Student: The target is a DUF86 domain-containing protein from Caldicellulosiruptor. Its sequence: MVKKELVSEKIDRIWFSLNRLKRFQNINLEEFKKDQDVQDIVIYNLFLIIQNLIDIGNHIIADEGFETPGYYGEIPEILSKEKVVSENLASVFKKMISFRNIIVHEYSKVDLAKVYDILIYGIDDINKILDEIIKYAKL

The starting design is a 77-residue minibinder: NDLPSSEAAEAGLEDSAADRQGMKNLLAILRDRILERGSPNPEELIALLDEVENGEIDIQAAIMELAEELTEITRDQ

What is the site like?

Tutor: It is mostly helical, with a hydrophobic patch around target Tyr44, Phe47, Ile103 and Val104, and charged residues such as Arg20, Asp40 and Arg100. All structures here are computed, and each swap's effect is inferred from how a model rates the interface, with nothing measured.

Student: Swaps name binder residues, and the baseline is the best design so far. What about Asp19→Gly with Leu30→Met in helix 2? Asp19 grazes target Arg100, Val104 and His105, while Leu30 rests on Tyr44.

Tutor: This candidate ranks worse and is dropped. Met30 still meets target Tyr44, but Gly19 has no stable partner, the pose shifts, and binder Leu26 leaves target Ile103. Glycine may loosen the helix, though either swap could be responsible.

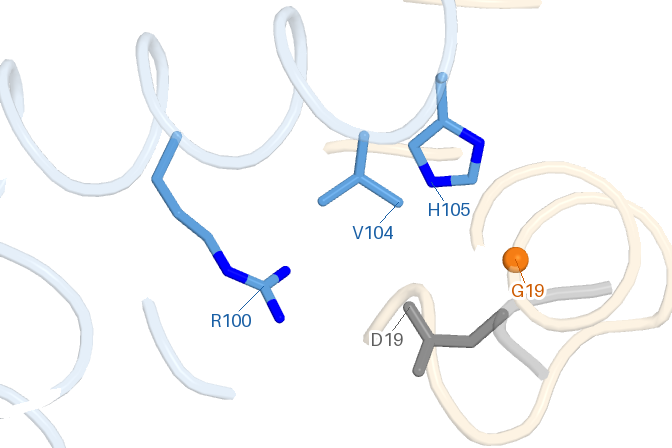
Asp19→Gly near target Arg100, Val104 and His105, with the old side chain gray, the new one orange and target residues blue. In every panel, a dashed line is a polar contact in that particular model; only those that persist from model to model count as bonds in the text.

Student: Leu13 lies in a loop, against target Tyr72. What does Leu13→Trp do?

Tutor: It is predicted to be tolerated, without gain, so leucine stays. Tryptophan lies against target Tyr71 instead, apparently trading one aromatic neighbor for another.

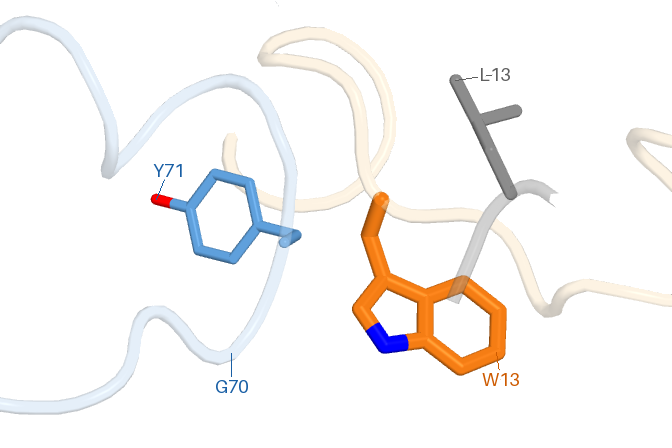
Leu13→Trp near target Gly70 and Tyr71, with the old binder overlaid on the new pose.

Student: And Gly22→Ile, where helix 2 brushes target Val104 and His105?

Tutor: The calculation strongly disfavors it, and no reliable pose emerges. The helix probably passes too close to the target for a bulky, branched side chain. Glycine stays.

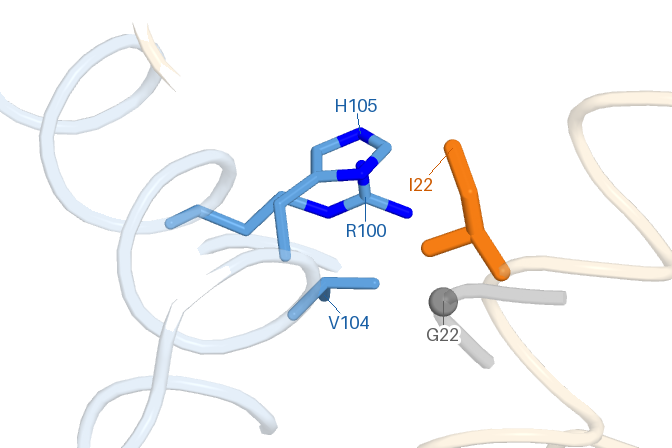
Gly22→Ile near target Arg100, Val104 and His105.

Student: Consider Ala11→Leu with Met64→Asn. Ala11, in helix 1, has no lasting target contact; Met64, in helix 4, touches target Arg13 and Leu48.

Tutor: The pair ranks better and becomes the baseline. Leu11 also lacks a partner, while Asn64 keeps only target Leu48. The pose shifts, and binder Leu26 gains a backbone hydrogen bond with target Tyr44. That reseating may explain the gain, but neither swap can be credited alone.

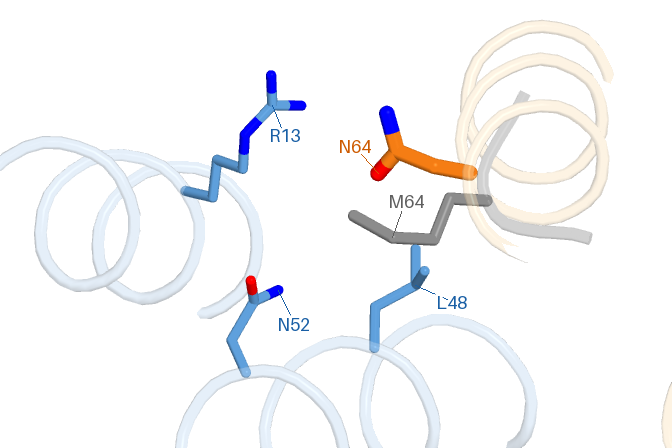
Met64→Asn near target Arg13, Leu48 and Asn52.

Student: Arg33, in helix 2, touches target Gln36 and forms a salt bridge with Asp40. How does Arg33→Glu fare?

Tutor: It is predicted to impair binding severely, so arginine remains. The model cannot place the binder with confidence, plausibly because a carboxylate now faces an acidic patch.

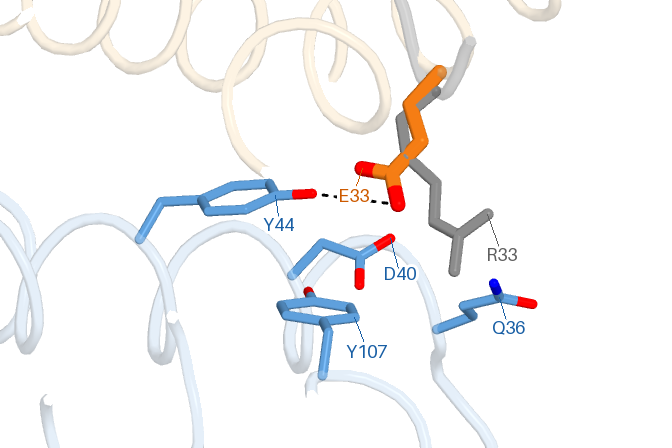
Arg33→Glu near target Gln36, Asp40, Tyr44 and Tyr107.

Student: What about Asp19→Tyr with Glu68→Asn? Asp19 now pairs with target Arg100. Glu68, in helix 4, lies against target Phe16 and pairs with Arg20.

Tutor: This candidate ranks far worse, has no dependable pose and is discarded. Both swaps remove an acid facing an arginine, and tyrosine adds bulk, but their effects cannot be separated here.

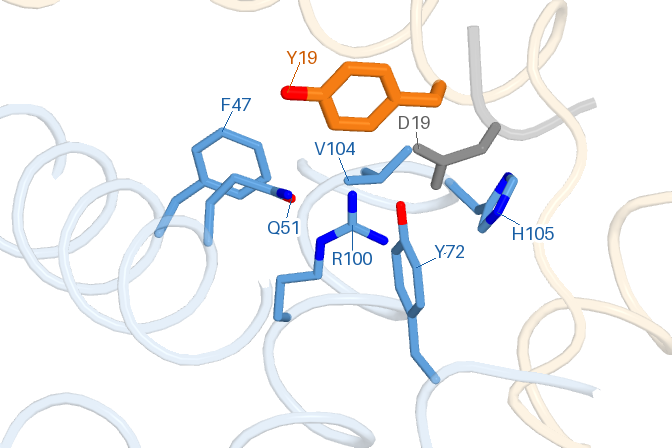
Asp19→Tyr near target Tyr72, Arg100, Val104 and His105.

Student: Then Glu68→Leu alone, at that contact with target Phe16 and Arg20?

Tutor: The ranking hardly moves, and the baseline stands. Leucine touches both residues without the salt bridge, so that charge looks dispensable. This points suspicion at Tyr19 in the previous candidate, although asparagine need not behave like leucine.

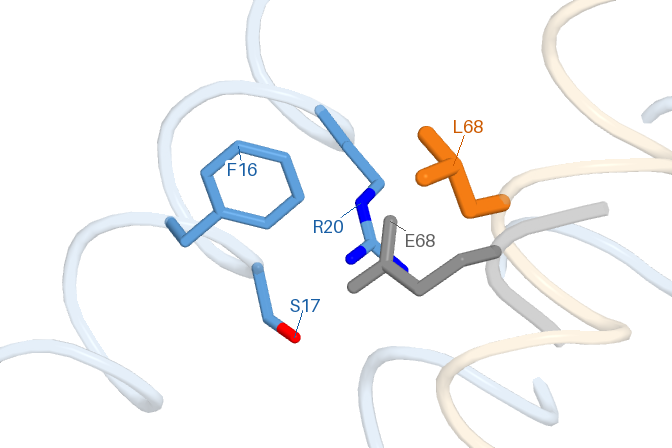
Glu68→Leu near target Phe16, Ser17 and Arg20.

Student: Further along helix 4, Thr71 leans on target Arg20. What follows from Thr71→Asp?

Tutor: It is expected to help, and it is carried forward. Asp71 makes a salt bridge and a backbone hydrogen bond with target Arg23, so an acid seems to suit this basic stretch. Elsewhere, binder Ala9 and Glu10 gain backbone hydrogen bonds with target Asn101 and Ser98.

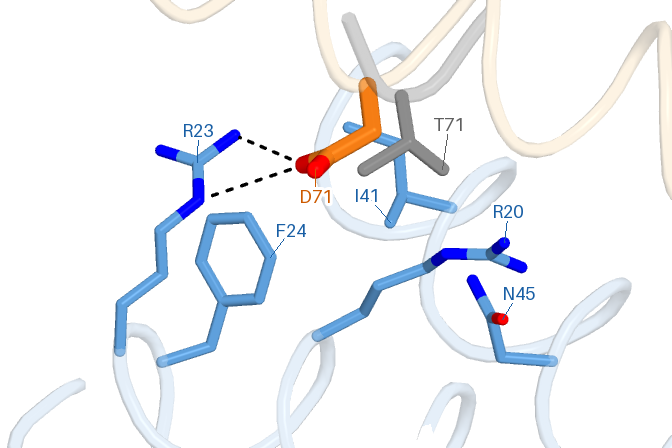
Thr71→Asp near target Arg20, Arg23, Phe24 and Asn45.

Student: Leu26, in helix 2, nestles among target Tyr44, Phe47, Ile103 and Tyr107, with that backbone bond to Tyr44. How about Leu26→Tyr?

Tutor: That is predicted to be very damaging, so leucine stays. Tyr26 reaches target Phe47, Ile103, Val104 and Tyr107 but loses Tyr44. Binder Met23 leaves target Phe47, and binder Leu30 and Glu10 lose backbone bonds. The larger, polar-tipped ring probably fits poorly and displaces its neighbors.

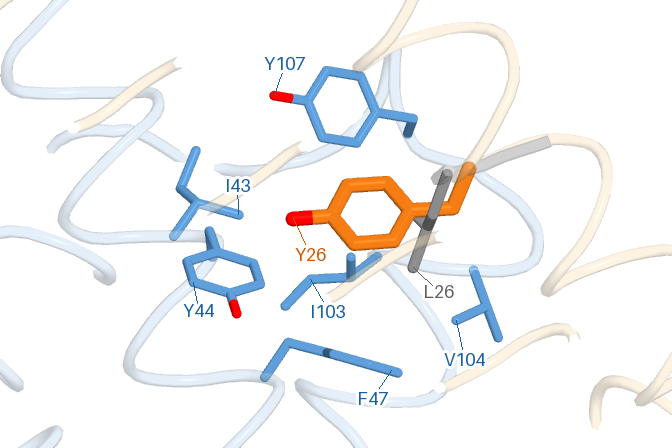
Leu26→Tyr among target Tyr44, Phe47, Ile103, Val104 and Tyr107.

Student: Take Glu10→Ile with Gln60→Lys. Besides its bond to target Ser98, Glu10 touches Ile102. Gln60, in helix 4, meets target Gln51 and hydrogen-bonds to Asn52 and Asp55.

Tutor: Together they are expected to hurt, and neither is kept. Lys60 forms a salt bridge with target Asp55 but loses Asn52. Ile10 only skims target Asn101, and binder Ala9 loses its bond there. The new charge pair may not repay those losses.

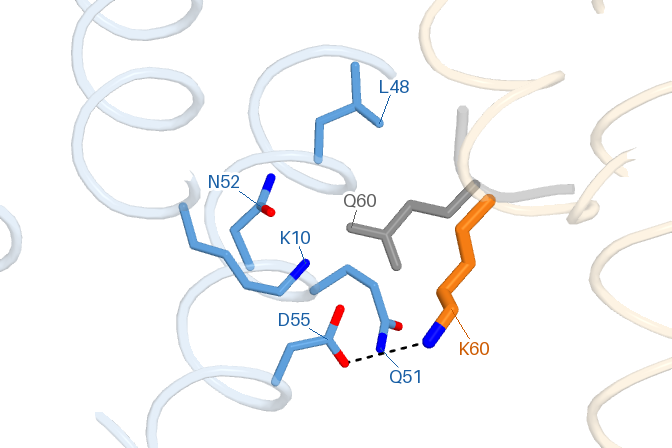
Gln60→Lys near target Gln51, Asn52 and Asp55.

Student: Ile29, in helix 2, rests against target Tyr107. What does Ile29→Arg bring?

Tutor: The calculation favors it, making this the baseline. Arginine keeps the contact with target Tyr107, hydrogen-bonds to it and forms a salt bridge with Asp40. Binder Arg33 also gains a bridge to target Asp37. A long stem with a charged tip seems suited to this border between aromatic and acidic surfaces.

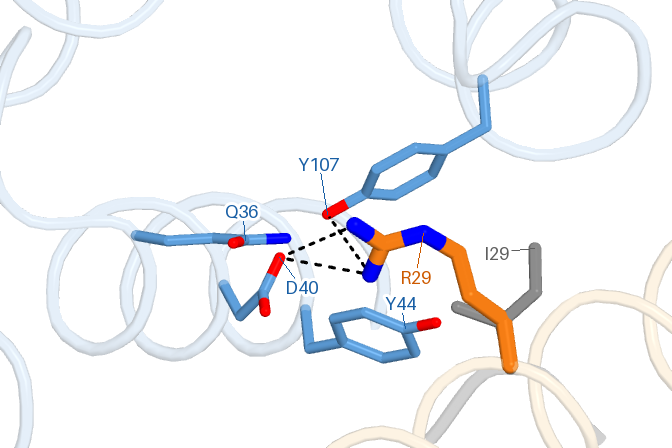
Ile29→Arg near target Asp40, Tyr44 and Tyr107.

Student: Glu14, in the loop, has no regular partner. And with Glu14→Leu?

Tutor: It ranks about level and is not adopted. Leu14 meets target Pro69, Tyr71 and Tyr72 and bonds backbone to backbone with Gly70, while binder Asp19 hydrogen-bonds to target Tyr72. The contacts do not explain why no gain follows.

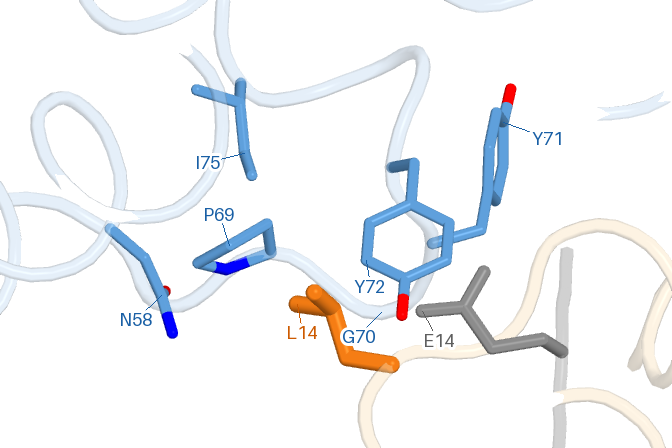
Leu14 in place of Glu14 near target Pro69, Gly70, Tyr71 and Tyr72, with the old binder overlaid on the new pose.

Student: What about Glu14→Tyr at that unpartnered position, plus Glu10→Asp beside target Ser98 and Ile102?

Tutor: The pair is predicted to be neutral, leaving the baseline unchanged. Tyr14 touches target Tyr72 and makes the same backbone bond with Gly70, while Asp10 only grazes Tyr71, Ser98 and Asn101. Gains and losses may cancel, or both positions may matter little.

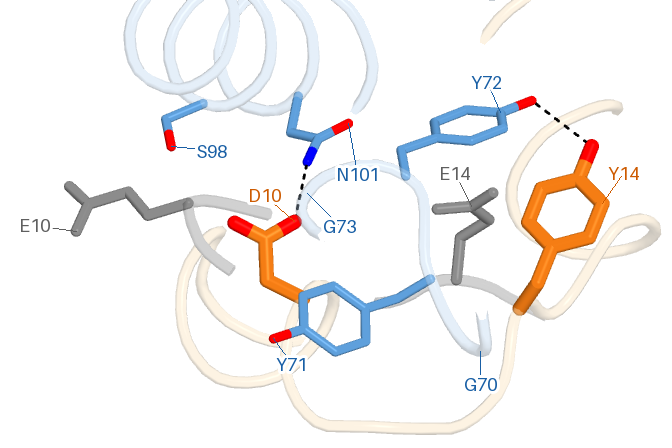
Glu14→Tyr and Glu10→Asp near target Gly70, Tyr72, Ser98 and Asn101, with the old binder overlaid on the new pose.

Student: Suppose Arg33→Lys comes with Asn64→His. Arg33 touches target Gln36 and bridges Asp37 and Asp40. Asn64 touches target Leu48 and now hydrogen-bonds to Arg20.

Tutor: The calculation disfavors this candidate, so it is set aside. Lys33 preserves the salt bridges. His64 keeps target Leu48 but loses Arg20, and binder Glu68 loses its bridge to that arginine. The lost Asn64 bonds are a plausible cause, though lysine may contribute.

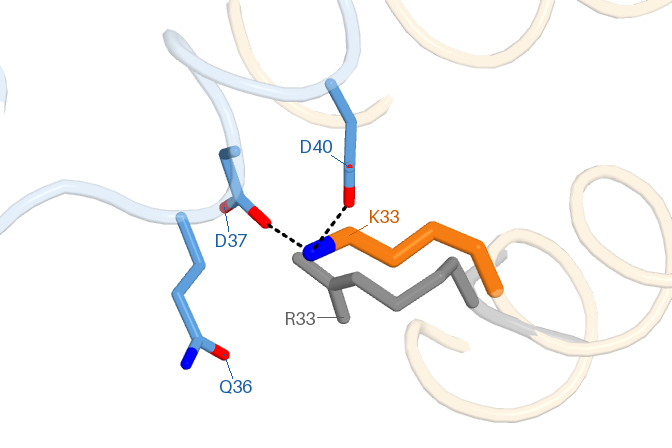
Arg33→Lys near target Gln36, Asp37 and Asp40.

Student: How does Glu14→Leu in the loop combine with Leu70→Tyr? Leu70, in helix 4, sits on target Ile41.

Tutor: They rank much like the baseline, which stays. Leu14 again lies along target Pro69 to Tyr72. Tyr70 keeps target Ile41, reaches Asp40 and hydrogen-bonds to Asp37. Since Leu14 alone is neutral, the tyrosine seems to fit without adding much.

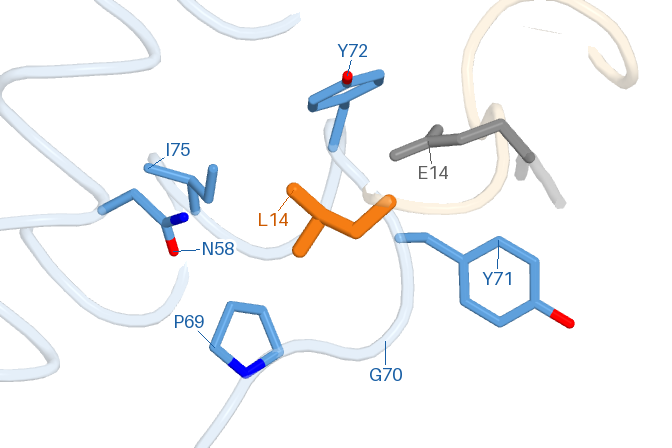
Glu14→Leu near target Pro69, Gly70, Tyr71 and Tyr72, with the old binder overlaid on the new pose.

Student: Thr74, in helix 4, hydrogen-bonds to target Arg23 and touches Asp37 and Ile41. What about Thr74→Val?

Tutor: It is predicted to be tolerated, with no advantage, so threonine remains. Valine keeps target Asp37 and Ile41, though its hydrogen bond to Arg23 is gone, as is binder Asp71's backbone bond there. Shape probably matters more here than the hydroxyl.

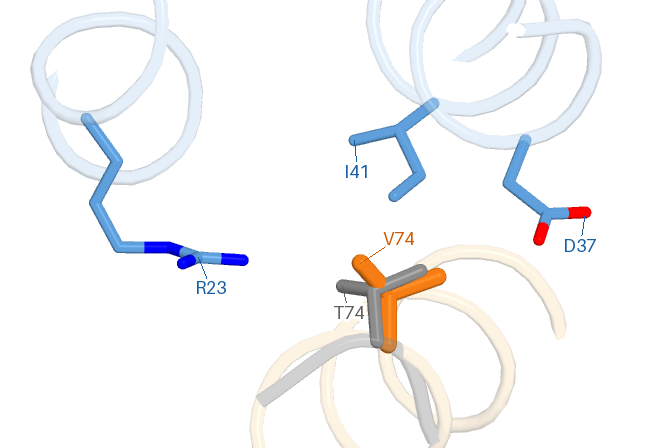
Thr74→Val near target Arg23, Asp37 and Ile41.

Student: Which design is best overall?

Tutor: The one carrying Ala11→Leu, Ile29→Arg, Met64→Asn and Thr71→Asp. It ranks far better than the start, with a confidently predicted interface. Its sequence: NDLPSSEAAELGLEDSAADRQGMKNLLARLRDRILERGSPNPEELIALLDEVENGEIDIQAAINELAEELDEITRDQ

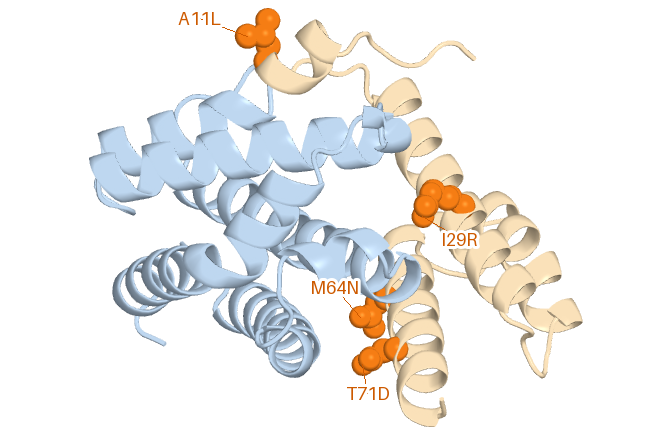
The final complex, with the target pale blue, the binder pale orange and side chains that differ from the start as orange spheres.

Student: So what does this target want from a binder?

Tutor: The predictions favor a snug hydrophobic center flanked by complementary charges. Binder Leu26 fills the patch at target Tyr44, Phe47, Ile103 and Val104, supported by binder Met23, Leu30 and Ile63, with tiny Gly22 alongside. Arginines at binder positions 29 and 33 suit target Asp37 and Asp40, and Asp71 suits target Arg23. Binder Asp19, facing target Arg100, and Asn64, facing target Arg20, look worth keeping, though that evidence comes from paired swaps.

Binder positions 13, 14, 68, 70 and 74 accept the hydrophobic or aromatic replacements tried, without gain, so extra contacts alone are no guide. The calculation most clearly argues against bulk at binder position 22, tyrosine at 26 and negative charge at 33.